# Fitting a nanobody to a DUF6504 protein

A histidine sits next to an aspartate on a short loop of this target, a DUF6504 domain-containing protein from a Microbacteriaceae bacterium. Its ring can donate a hydrogen bond, accept one, or lie against a nonpolar neighbour. Beside that loop run strands that mix greasy and polar side chains.

The target sequence, which may be one domain of the protein: MGRIDEAVAVLVDHEGAPTLFRWREKDYQVSSRPVRWFARAEWWAGERAHRGIGSGVLEVEMWRFLATADGSKTSFELLHNSAANSWKLLRRFE

The starting nanobody: QVQLQESGGGLVQSGGSLRLSCAASRNIGSFGRLGWYRQAPGNQRELVASITFFGRIDYVDSVKGRFTISRDIAENTVYLQMNSLNPEDTAVYYCKGDNLAGTTVLEYWGKGTQVTVSS

Every structure and binding outcome here comes from computation rather than experiment. Residues are numbered sequentially along each chain, not by an antibody scheme. A script chooses the edits, all of them in the binder, and each trial builds on the best design so far, called the reference. That role first falls to the starting nanobody, which has no reliably predicted position on the target.

## Across the three binding loops

Trial 1 combines G32N in CDR1 with R56P in CDR2. Predicted binding trails that of the reference. Neither design settles into a trustworthy pose, so contacts cannot explain the drop, and both edits are discarded.

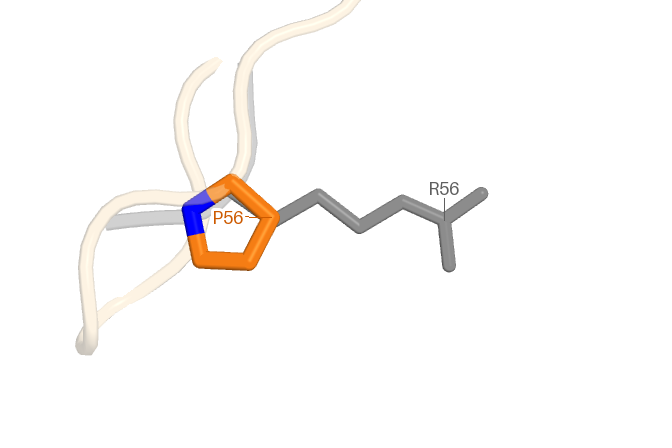
R56P with the old binder laid onto the new pose and no target residue close enough to draw; close-ups show old side chains in gray, new ones in orange and target residues in blue. Only one of the repeated predictions is pictured each time, with dashes for its possible hydrogen bonds; some don't hold up in repeat predictions, and the text doesn't count them.

Trial 2 pairs F54Q in CDR2 with D98W in CDR3. Set against the reference, this variant is an equivalent binder in the model. Contacts do appear: Q54 rests against target D27 and hydrogen-bonds to the backbone of target D27 and A69, while W98 lies against target L11. They look chemically sensible but bring no predicted gain, so the reference stays.

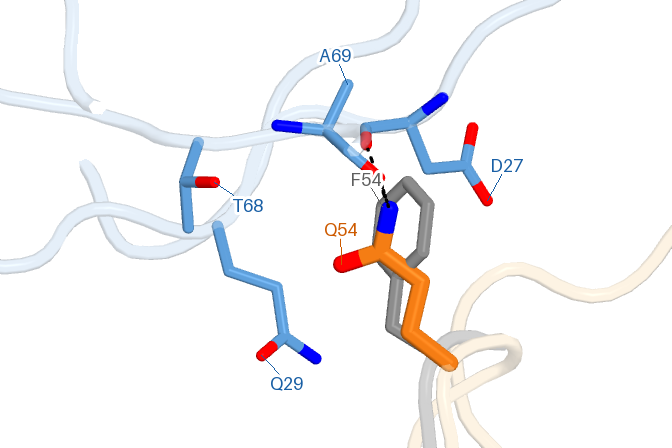
F54Q near target D27, Q29, T68 and A69, with the old binder laid onto the new pose.

Trial 3 makes F54W in CDR2 and L100R in CDR3. Together they are predicted to reduce affinity. One enlarges an aromatic ring and the other replaces a greasy side chain with a charged one, but without a dependable pose neither can be singled out. Both are dropped.

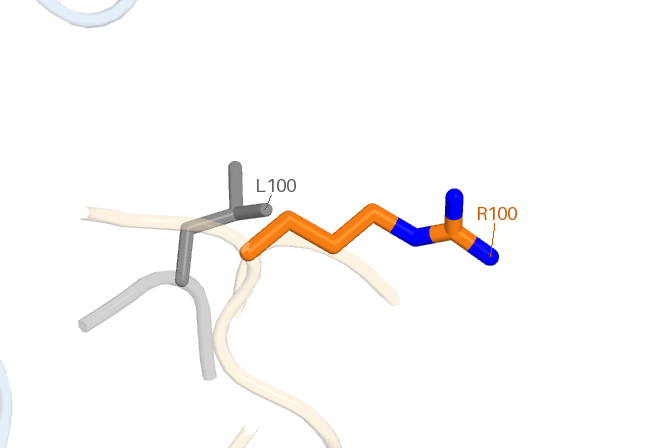
L100R with the old binder laid onto the new pose and no target residue near enough to show.

Trial 4 brings G32S to CDR1 and L100V to CDR3. With these, the binder is expected to grip the target worse. Its placement is still uncertain, leaving no structural explanation, and the starting design remains the reference.

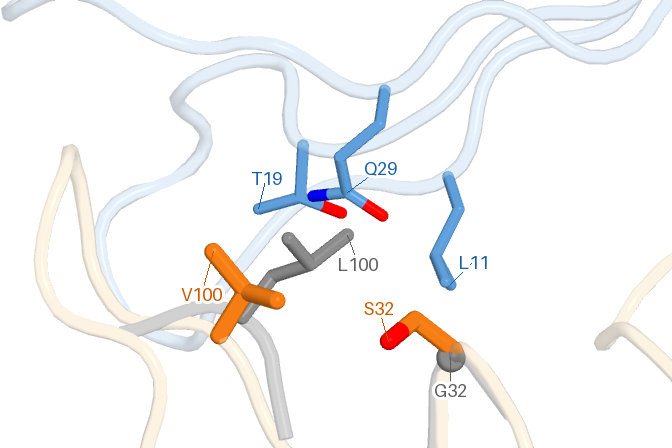
L100V and G32S near target L11, T19 and Q29, with the old binder laid onto the new pose.

## CDR3 and the target's strands

Trial 5 makes two CDR3 edits, L100F and T103A. The binder outperforms the reference in the prediction. It now has a defined pose, with F100 nestled among target A9, L11, L20, F21, R22 and D27, and A103 against target A7 and V8.

A broad, flat ring suits this largely nonpolar patch, where even arginine and aspartate offer carbon atoms to lean on. That may be why phenylalanine fares better than leucine, valine or arginine, although every edit at position 100 comes with a partner and the credit here is shared with T103A. Both edits are carried forward.

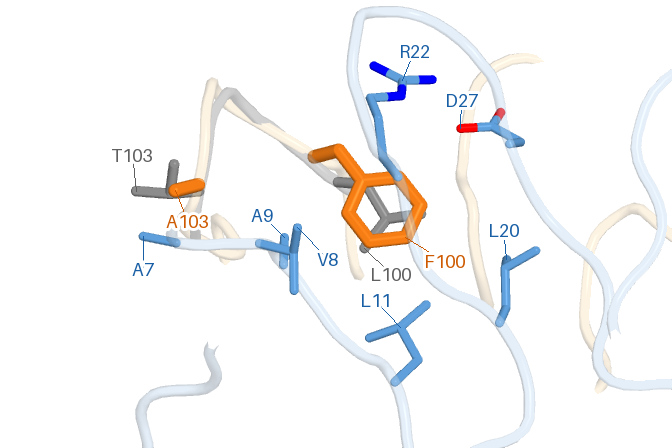
L100F and T103A with target A7, V8, A9, L11, L20, R22 and D27.

Trial 6 tests G102T in the same loop. Modelled binding falls behind that of the reference. G102 only grazes target A9, yet with threonine there the pose becomes unreliable. The loop may need glycine's backbone freedom, or may lack room for a branched side chain. Glycine stays.

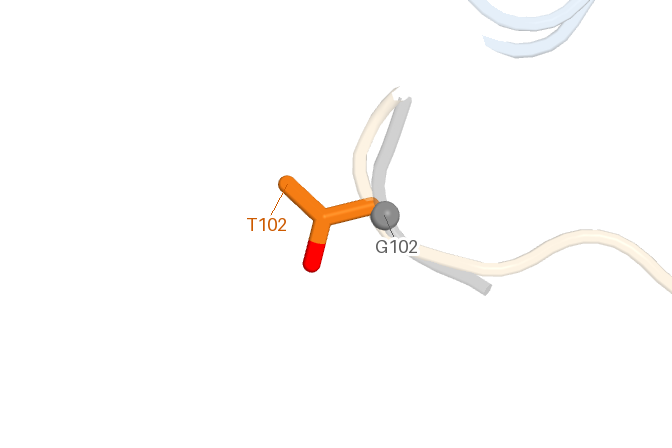
G102T, with no target residue close enough to be drawn.

## Around the target's L11

Trial 7 puts two tryptophans into CDR1, G32W and R33W. This variant is predicted to be a far weaker binder than the reference. Before the edits, G32 brushes target L11 and L20, while R33 lies against L11 and hydrogen-bonds to the backbone of target V12. Afterwards, the binder can no longer be placed with confidence. Two large rings side by side plausibly overcrowd the spot, and neither is kept.

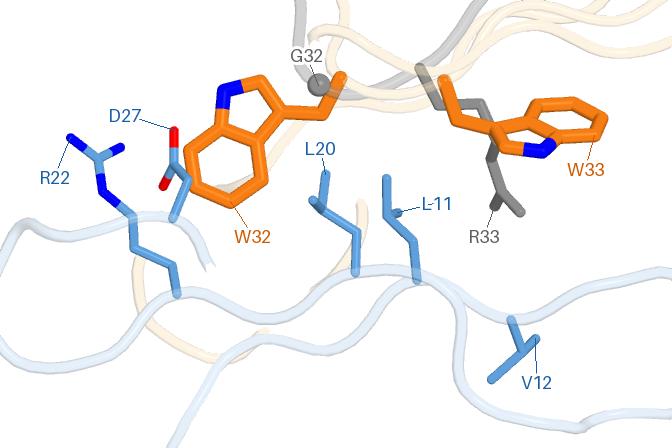
R33W and G32W with target L11, V12, L20, R22 and D27.

Trial 8 changes one of those positions alone, with R33M. The computed effect is a large gain in affinity. M33 keeps the contact with target L11 but gives up the hydrogen bond to V12, and binder R56 loses its contact with target T19.

Counting contacts would therefore mislead. A likely explanation is that methionine, slim and flexible like arginine but uncharged, covers the leucine without the cost of pulling a charge out of water. R33M joins the reference.

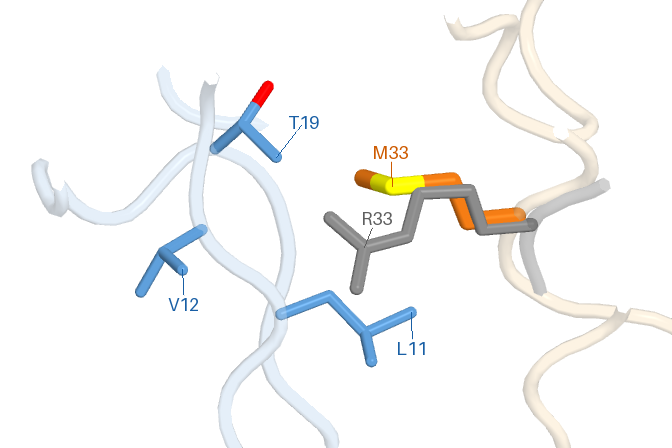
R33M beside target L11, V12 and T19.

Trial 9 tries F31L, also in CDR1. The binder is predicted to hold the target about as well as before. Neither side chain makes a lasting contact with the target, which fits the indifferent result. F31 is retained.

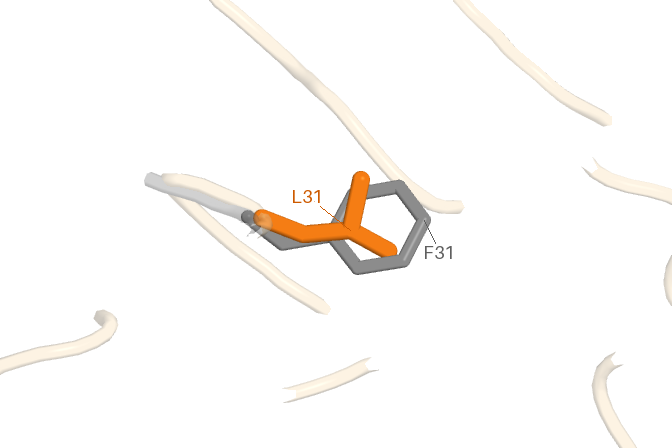
F31L, with no target residue within drawing distance.

Trial 10 returns to CDR3 with D98N. In the model, the binder underperforms the reference. Both side chains sit against target L11, and binder V105 even gains a contact with target A9, so the contacts do not account for the loss. The edit preserves shape while removing a negative charge, hinting that the charge matters. D98 stays.

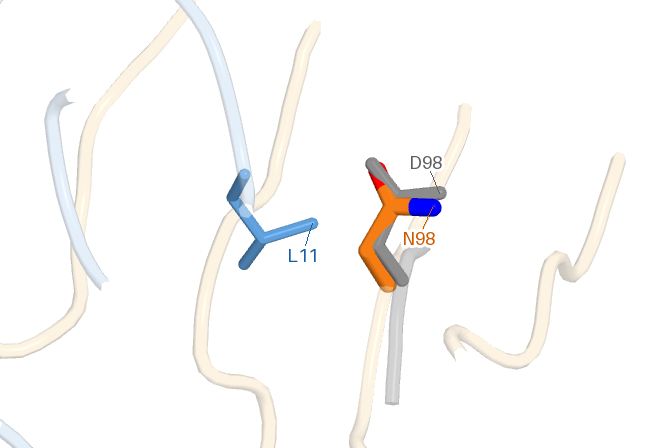
D98N next to target L11.

## CDR2 and its neighbours

Trial 11 makes F53S in CDR2. Predicted binding surpasses that of the reference. F53 presses against target L20 and D27, whereas the much smaller S53 only skims L20. Meanwhile binder F100 regains a contact with D27 that had slipped away since trial 5. Removing one ring may let the other settle more comfortably on the same patch. F53S is carried forward.

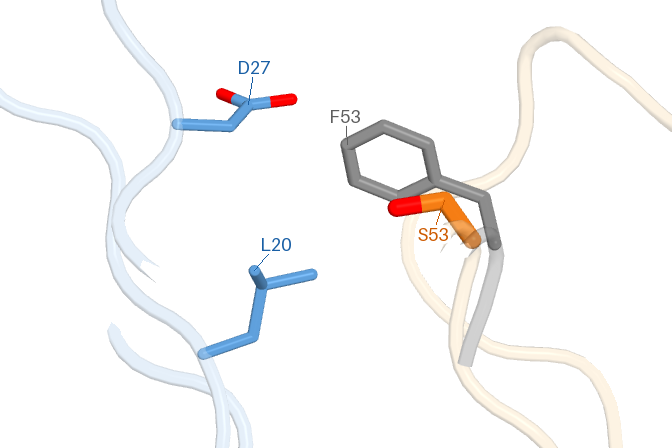
F53S with target L20 and D27.

Trial 12 tests D58S, further along CDR2. Against the reference, the variant is computed to be a weaker binder. D58 looks like a liability because it sits close to the like-charged target D13. However, it also fits against D13 and H14, and hydrogen-bonds to both the side chain and the backbone of that histidine. Serine keeps only the side-chain bond. The lost interactions apparently outweigh any relief from repulsion, so D58 remains.

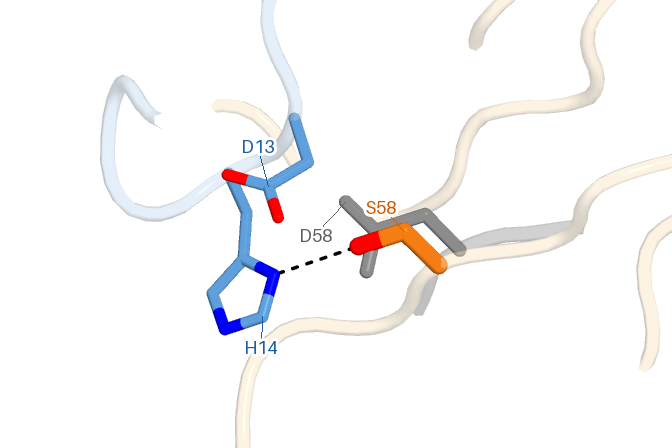
D58S beside target D13 and H14.

Trial 13 combines S53T in CDR2 with D98N in CDR3. The pair is predicted to lower affinity. T53 skims target L20 as serine does, and N98 still meets target L11. Binder V105 again picks up target A9, while F100 loses target D27. Since D98N is already unfavorable alone, this says little about threonine itself. Neither edit is kept.

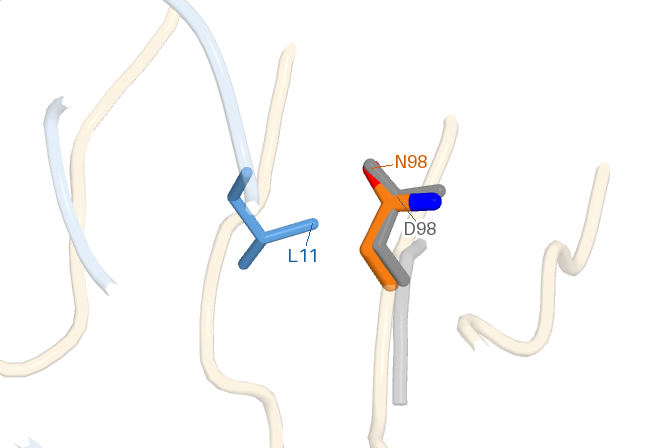
D98N shown against target L11.

Trial 14 makes G32N in CDR1 and R56T in CDR2. With these edits, the modelled binder grips the target better. Where G32 only brushes target L11 and L20, N32 hydrogen-bonds to target D27. T56 trades arginine's bond to the backbone of target V30 for one to target Q29, and binder F100 extends its reach to target V10.

Short polar side chains appear well matched to this polar stretch, though the two contributions cannot be separated. G32N also features in the unfavorable trial 1, with a different partner and an unsettled pose, so context seems to matter. Both edits enter the reference.

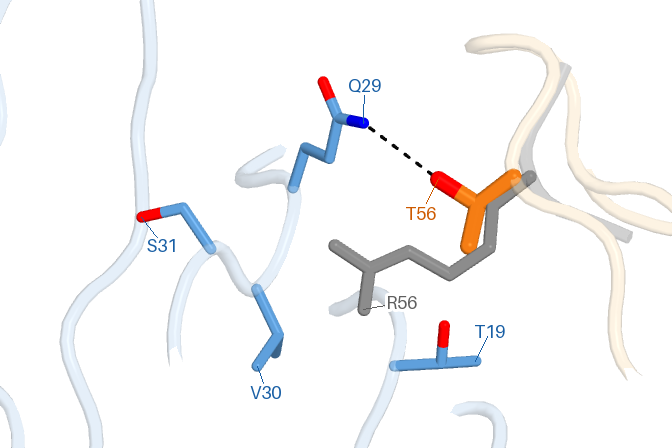
R56T with target T19, Q29, V30 and S31.

## Two aspartates on the binder

Trial 15 tries D58Y in CDR2. The binder is predicted to do worse than the reference. Tyrosine lies against target D13 and T19 but makes none of aspartate's hydrogen bonds to H14, and the backbone of binder Y59 loses its bond to H14 as well. Both the small and the large replacement at position 58 thus weaken the hold on the histidine, which probably explains their shared outcome. D58 stays.

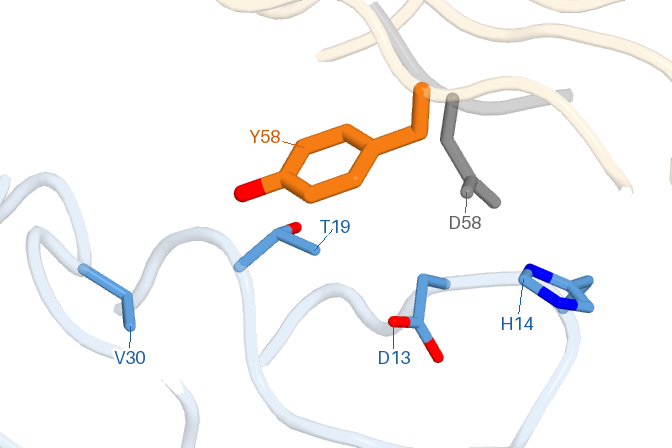
D58Y with target D13, H14, T19 and V30.

Trial 16 makes D98E in CDR3. Computed binding resembles that of the reference, and E98 touches target L11 just as aspartate does. Glutamate is tolerated where asparagine is not, which suggests that charge matters more than length, although no charged partner is evident. The tryptophan in trial 2 is no clean test, having come with another edit before the pose was established. The reference is unchanged.

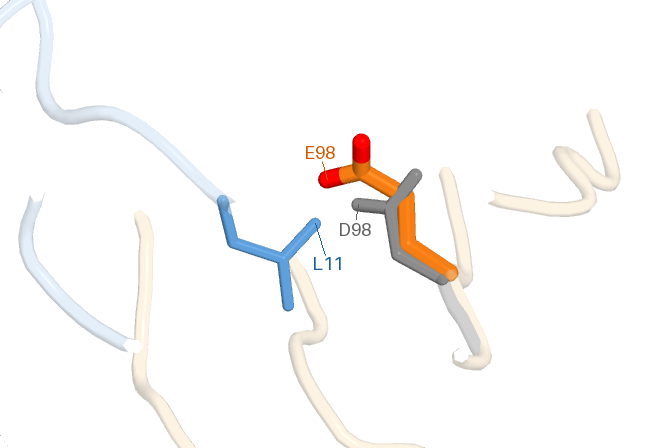
D98E against target L11.

## What this target wants

The best design overall comes from trial 14 and carries G32N, R33M, F53S, R56T, L100F and T103A. It has a confidently modelled interface and is predicted to bind far better than the start.

Its sequence: QVQLQESGGGLVQSGGSLRLSCAASRNIGSFNMLGWYRQAPGNQRELVASITSFGTIDYVDSVKGRFTISRDIAENTVYLQMNSLNPEDTAVYYCKGDNFAGATVLEYWGKGTQVTVSS

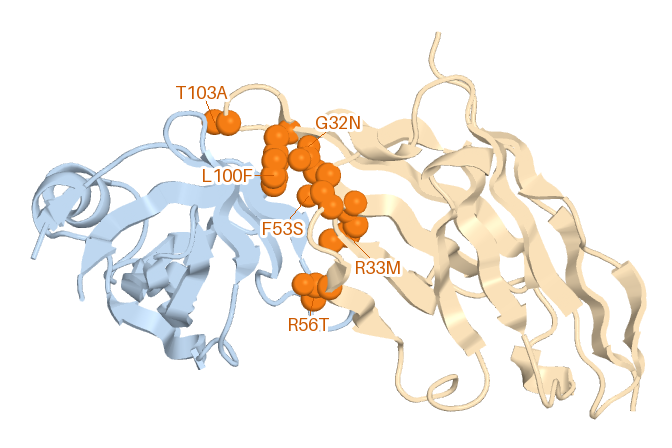
The whole final complex, with the target in pale blue, the binder in pale orange and side chains that differ from the start as orange spheres.

The predictions favor a mostly nonpolar centre around target L11 and L20. Binder F100 spreads an aromatic ring across the strands, flexible, uncharged M33 covers L11 alongside V105, and small A103 meets target A7 and V8. Binder F54 lies over target L20, D27 and Q29, while its neighbour at position 53 does better as serine than as phenylalanine.

Around that centre, they favor short hydrogen-bonding side chains: binder N32 for target D27, T56 for target Q29, and D58 for target H14. The histidine is also held by the backbone of binder Y59 and flanked by framework residues L47 and V60. An acidic residue is preferred at binder position 98, and glycine at 102.

The models argue against arginine at binder position 33, paired tryptophans at 32 and 33, threonine at 102 and asparagine at 98. They also discourage removing D58 merely because it sits near a like charge, if doing so costs the hydrogen bonds to target H14.